The target was an HxlR family transcriptional regulator from Actinomycetes.

Target sequence: MSTSRSYGDPSGIARSLDVVGERWGLLVVRDLLPGPKQFSDLLAGLPGISPNVLSKRLRELVEGGVVDYQDLGAPDRVRVYELTEWGRDLEPVLRHLEQWGQRAPLPPAGPPSR

Starting antibody Fv, with heavy (HC) and light (LC) chains each numbered sequentially: VH: EVQLLESGGGLVQPGGSLRLSCAASGFTFSKYIMTWVRQAPGKGLEWVSSIWRKGGTIYYADSVKGRFTISRDNSKNTLYLQMNSLRAEDTAVYYCAKVGLGSSSGHGMDLWGRGTLVTVSS VL: DIQMTQSPSSLSASVGDRVTITCRASQSVYDHLNWYQQKPGKAPKLLIYAASKLQSGVPSRFSGSGSGTDFTLTISSLQPEDFATYYCQQYWIYPRTFGQGTKLEIK

This is the structural model for those sequences.
């Protein structure tokens, strides 16, 4: 049973799941590997996520030190999310997860209900 | 108005050095990832290096690591490429490009300069 | 590194033809793929981003499709101004890599 706090397990895997293990969490990381994105870009790239869920995942990733949130300032006042150096270290983890996941069952048609 | 302009290309002997510059105008330079892409005569495009807007995050193609240094001066709206230990295979037109920020162009290179020719020949 | 392989390397077609160019990545890049057009003596121009999204100002006869490893650029009705070389490029991770290019000649 996942919670918003912790598994209370000191292992590296459990501590990793405390930070990135919520639904959508690693998919946000995957979509930030190219570079900084605005909230609307991330929302458009993750069909089926609600704005409230995306906002919560991003706050958790920022608090966890995986994502950084920045205001790029005037004149356009563009606000972006981008991976920290530690967040970018998840790139090889995601590549291995992709390989492993190719054996998983295909999903049902259409995006999941939110 | 919105443009990128490369300079500093020319003829150089193997082992020599050149410094390329790219002047940006018409947009807020400091907000964007900047990239060098090269194209050898009659050949395809090759990504050379990118520098993120903070200047601390930098990537190089393996073919240029240790020899080329990308940098930027956000106060002068200018991107640089210092090229050392040049080889014949570095002969190319070098393009400066701006990387887009969002869904309007993804992280595509949505603005390119005209290019500057570097020729490495003895 | 992610290798990008385009097919064909070159082709000739007539005005009005439907043209298809393919791009294969050596590993998944999801939808993080761009298409560029380059005319002789000019800098490349972004056509398609995120595999299928049309860049502003690009004619609607251009379209992109695919995800993962297999991608397609389609020109639905070839026009004389479409004579160019076309490149795919993955932008998921570094190093960024381009396909070798497809030269399109108009008969």

Every structure and binding effect here was computed, not measured.

## Design 1: LC W92→I

Compared with the starting baseline, LC W92→I produced far looser predicted binding. This CDR-L3 tryptophan had rested against target R30, L33, P34 and R95 and hydrogen-bonded to the target R30 backbone. The variant could not be placed reliably. Isoleucine is smaller and lacks the ring NH, so it probably could replace neither function.

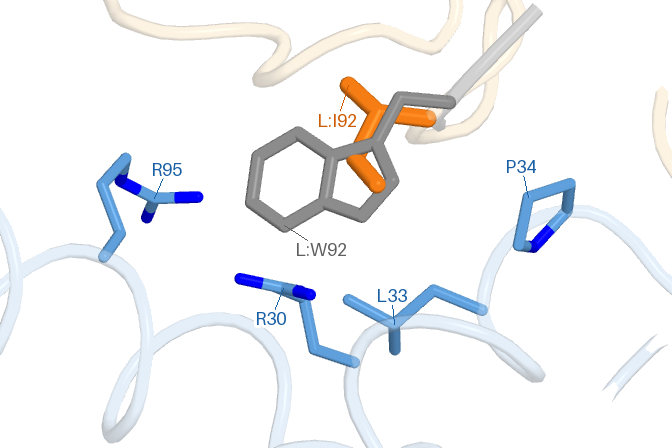
LC W92→I, with the old side chain gray, the new one orange, and target R30, L33, P34 and R95 blue. Each close-up shows one of several predicted models, with close polar atoms joined by dashes; the text counts only contacts that most of the models share.

## Design 2: HC S103→D/H107→F

HC S103→D/H107→F, both in CDR-H3, was predicted to be highly detrimental to binding. HC S103 had made a backbone hydrogen bond to target D41, while HC H107 lay against target P34, G35 and K37 and hydrogen-bonded to the P36 backbone. No dependable pose emerged. An aspartate near target D41 may have been repelled, and phenylalanine cannot make histidine's hydrogen bond, but the effects were not separated.

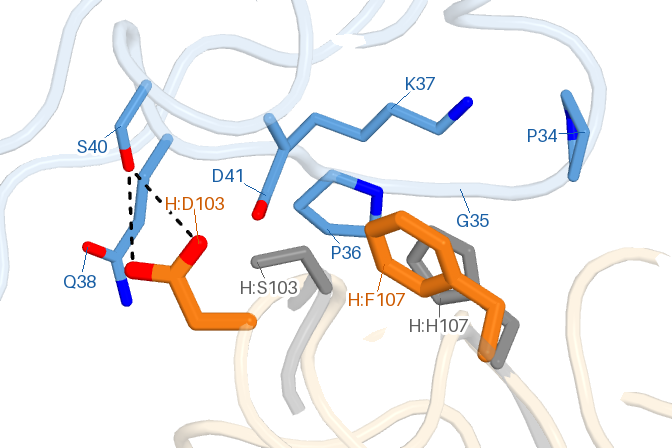
HC S103→D/H107→F with target P34 through Q38, S40 and D41.

## Design 3: LC I93→G

The LC I93→G form performed on a par with the baseline in the predictions and was not kept. Glycine gave up this CDR-L3 position's packing against target E91 and R95, and nearby LC contacts also disappeared. Meanwhile HC I33, W52 and Y59 gained packing against target P36, E82 and R88, respectively, which may have compensated.

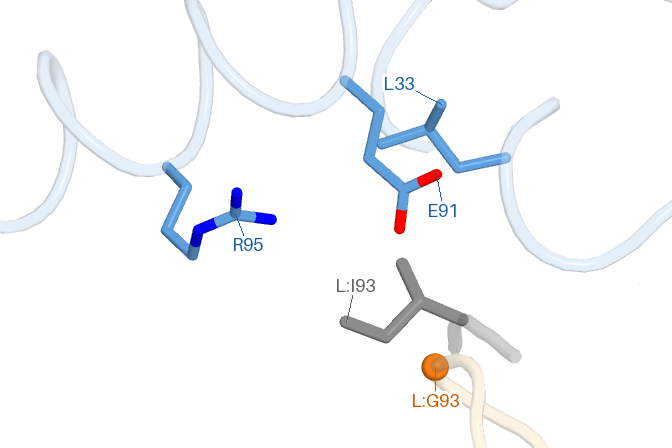
LC I93→G with target L33, E91 and R95.

## Design 4: HC S103→Y/LC W92→A

HC S103→Y/LC W92→A gave a worse predicted binder. HC Y103 preserved the backbone hydrogen bond to target D41, but LC A92 only grazed target L33, leaving most of the tryptophan's patch uncovered. LC Y30 also lost its hydrogen bond to target E98. The missing indole ring was the likelier cause, although the tyrosine could have contributed.

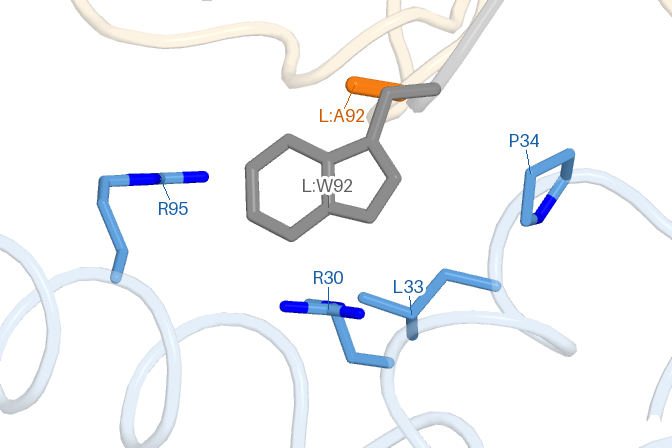
LC W92→A with target R30, L33, P34 and R95.

## Design 5: LC Y91→A/W92→E

The LC Y91→A/W92→E substitutions compromised predicted affinity. Both CDR-L3 aromatics had leaned on target P34, and the variant had no convincing binding mode. Aromatic faces pack well against proline rings, a role for which alanine and glutamate were presumably poor replacements.

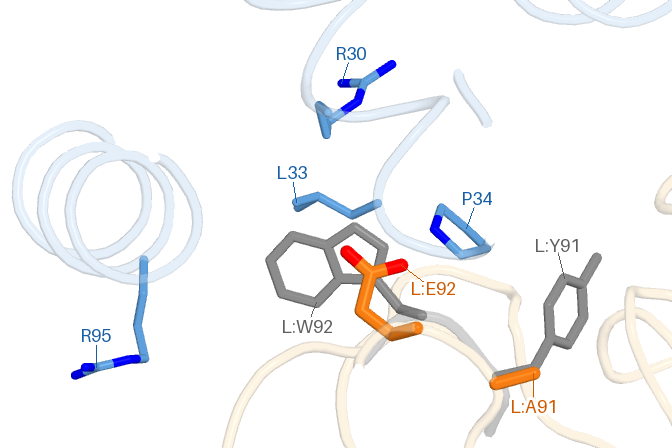
LC Y91→A/W92→E with target R30, L33, P34 and R95.

## Design 6: LC Y30→A/I93→L

For LC Y30→A/I93→L, computed affinity showed no real departure from the baseline, which stayed in place. Alanine dropped the CDR-L1 tyrosine's contacts with target R30 and E98, while leucine still reached target R95. LC Y91 and W92 lost contacts, but new hydrogen bonds joined LC H32 to target K37 and LC Y94 to target R95. The tyrosine at LC 30 thus appeared dispensable, at least in this pairing.

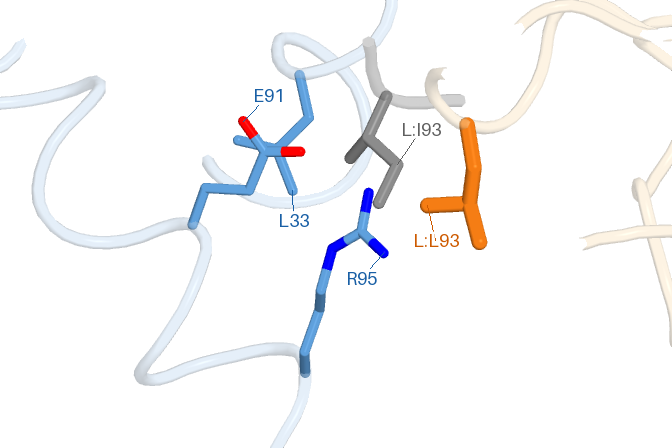
LC I93→L with target L33, E91 and R95.

## Design 7: HC I33→Q

HC I33→Q produced modelled binding about equivalent to the baseline and was not adopted. This CDR-H1 isoleucine had only brushed target P36, and glutamine similarly skimmed target P34. Added contacts from HC K31 to the target A74 backbone and from HC W52 to target E82 brought no evident benefit.

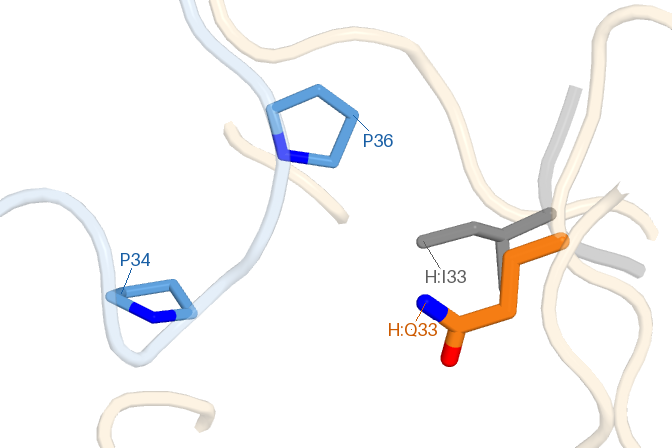
HC I33→Q with target P34 and P36.

## Design 8: HC T57→D/LC Y30→E

Applied to the baseline, HC T57→D/LC Y30→E was predicted to harm binding severely. HC T57, in CDR-H2, had been just within reach of target R88, and LC Y30 had contacted target R30 and E98. The variant's placement was uncertain. Since alanine had been tolerated at LC 30, repulsion from target D31 or E98 was more plausible than loss of the ring, though HC D57 may have shared the blame.

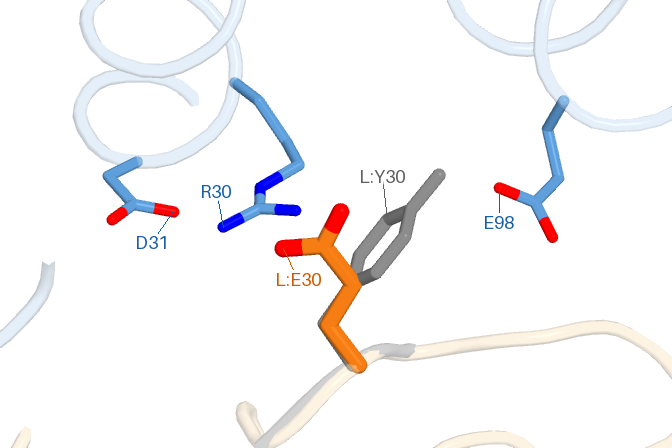
LC Y30→E laid onto the earlier design's pose, with target R30, D31 and E98.

## Design 9: HC Y59→H/G102→L

The HC Y59→H/G102→L form was predicted to perform far worse than the baseline. HC Y59 in CDR-H2 had hydrogen-bonded to target R88, and HC G102 in CDR-H3 had lightly touched target D41. Histidine may have been too short, or leucine may have crowded the loop, but without a trustworthy pose the cause remained open.

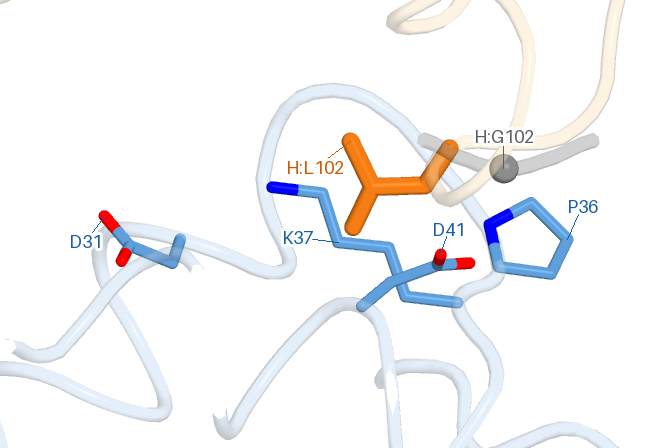
HC G102→L laid onto the earlier design's pose, with target D31, P36, K37 and D41.

## Design 10: LC W92→D

LC W92→D made a much worse binder in the calculations, with no credible pose. Target R30 and R95 flanked the tryptophan, so an acid might seem a natural fit. However, every design replacing LC W92 had fared worse, suggesting that broad packing across those arginines and target L33 and P34 mattered more than complementary charge.

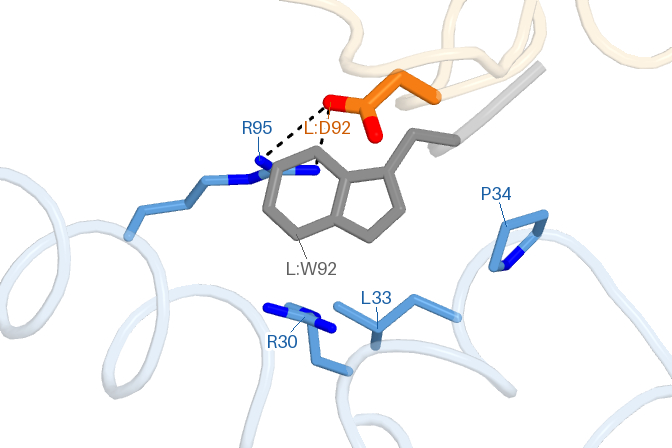
LC W92→D with target R30, L33, P34 and R95.

## Design 11: LC Y30→R

The LC Y30→R substitution boosted predicted affinity and became the baseline. The pose shifted, and in place of the tyrosine's contacts with target R30 and E98, the arginine formed a salt bridge with target D31 and a hydrogen bond to the target G45 backbone. LC H32 also gained a hydrogen bond to target K37. Such gains apparently outweighed the nearby positive charge of target R30 and the hydrogen bonds lost by HC S103 and LC W92.

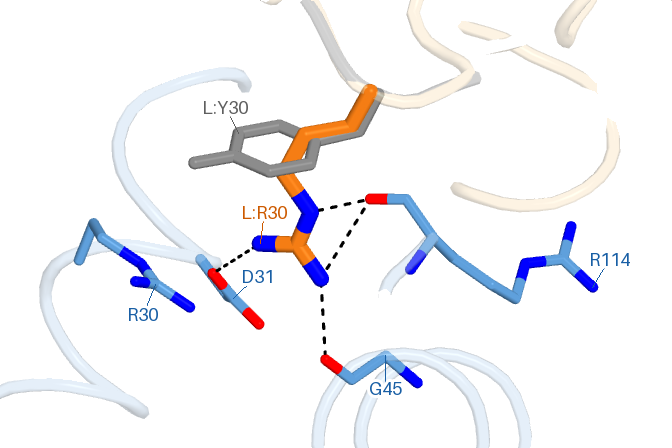
LC Y30→R, with the old binder laid onto the new pose, beside target R30, D31, G45 and R114.

## Design 12: HC T57→I/S104→T

With HC T57→I/S104→T, computed affinity improved over the baseline, and both substitutions were carried forward. HC T57 had packed against target R88, and isoleucine extended that contact to target E85. In CDR-H3, HC T104 lost the serine's hydrogen bond to target D41, while HC I33 settled against target P36. Extra nonpolar packing along the stems of charged side chains could explain the gain, but neither substitution was tested alone.

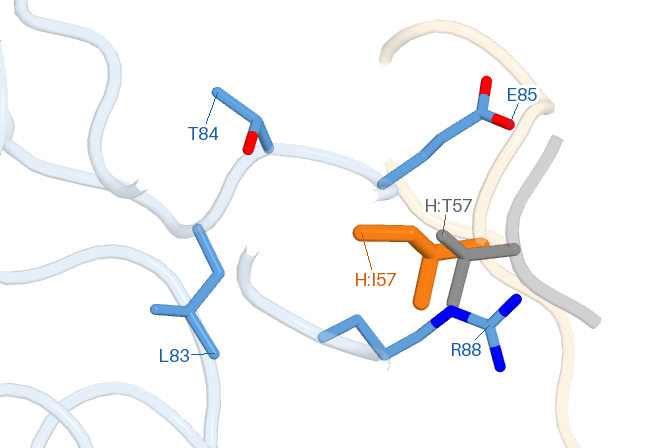
HC T57→I with target L83, T84, E85 and R88.

## Design 13: HC S103→G/LC R30→Y

HC S103→G/LC R30→Y produced looser predicted binding than the baseline. HC 103 made only marginal contact before and after. The restored LC tyrosine lay against target R114, forfeiting the arginine's bonds to target D31 and G45. That loss probably drove the decline, consistent with design 11.

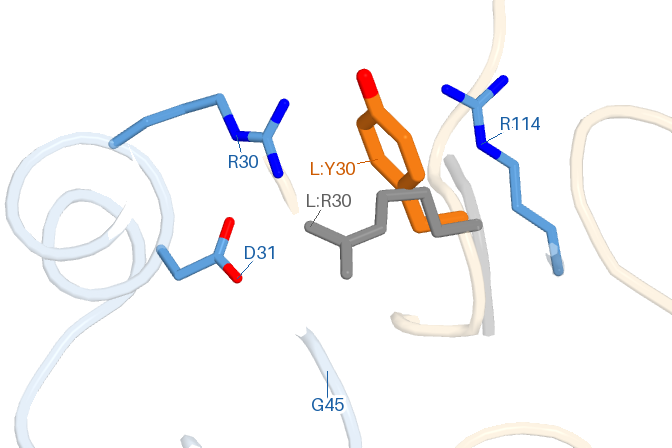
LC R30→Y with target R30, D31, G45 and R114.

## Design 14: HC I33→L/LC H32→D

HC I33→L/LC H32→D was predicted to be detrimental to binding. Leucine maintained the packing against target P36. In CDR-L1, aspartate lost the histidine's hydrogen bond to target K37 and scarcely reached target P34. No salt bridge to the lysine appeared, making the shorter aspartate the more likely culprit.

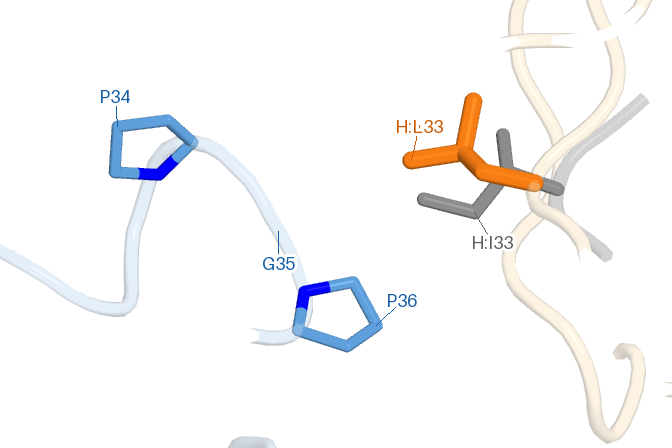
HC I33→L with target P34, G35 and P36.

## Design 15: HC K31→N/H107→L

The HC K31→N/H107→L form outperformed the baseline in the predictions and was kept. In CDR-H1, asparagine retained the lysine's contacts with target L72 and exchanged a hydrogen bond to the target A74 backbone for one to target D76. HC L107 still covered target P34 and G35 but lost the histidine's contacts with target P36 and K37. Leucine may suit that proline-glycine surface, though the contacts did not clearly explain the gain or assign it to either substitution.

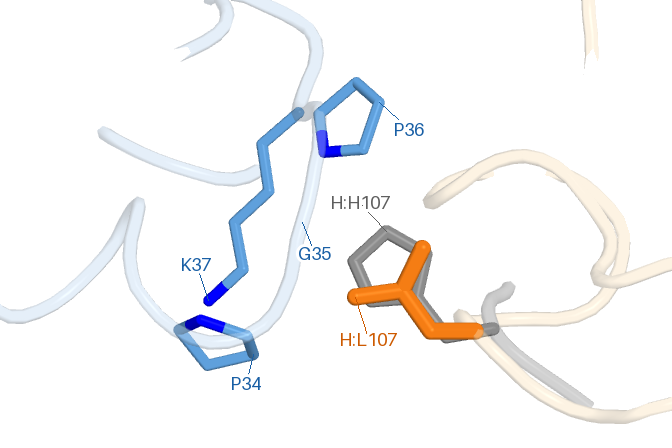
HC H107→L with target P34, G35, P36 and K37.

## What the predictions favored

The best design carried HC K31→N/T57→I/S104→T/H107→L and LC Y30→R, and was predicted to bind far better than the start, with a confidently modelled interface.

Final sequence: VH: EVQLLESGGGLVQPGGSLRLSCAASGFTFSNYIMTWVRQAPGKGLEWVSSIWRKGGIIYYADSVKGRFTISRDNSKNTLYLQMNSLRAEDTAVYYCAKVGLGSTSGLGMDLWGRGTLVTVSS VL: DIQMTQSPSSLSASVGDRVTITCRASQSVRDHLNWYQQKPGKAPKLLIYAASKLQSGVPSRFSGSGSGTDFTLTISSLQPEDFATYYCQQYWIYPRTFGQGTKLEIK

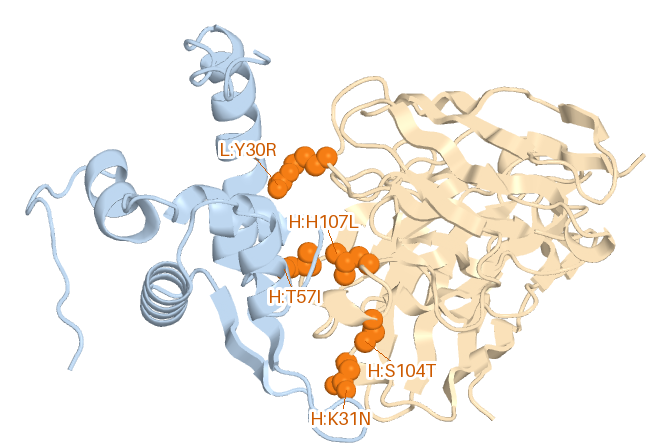
The whole final complex, with the target pale blue, the binder pale orange and side chains that differ from the start as orange spheres.

The predictions favored surrounding the target's P34–P36 loop with aromatic and nonpolar side chains. LC W92 had the strongest support, joined in the model by LC H32 and HC I33, W52 and L107, while LC R96 hydrogen-bonded to the target P34 backbone.

Around that core, they favored positive charges and hydrogen-bond donors facing target acids, most clearly arginine at LC 30 against target D31. HC R53, K54, N31 and Y59 likewise met target E82, D68, D76 and E91, respectively. Isoleucine at HC 57 appeared to suit the helix bearing target E85 and R88, although it, HC N31 and HC L107 were each tested only with a second substitution.

The predictions argued most consistently against shrinking LC W92. They also disfavored the HC Y59→H/G102→L pair and every design that introduced an acidic residue, even beside a target arginine or lysine, though most of those acids came with another change.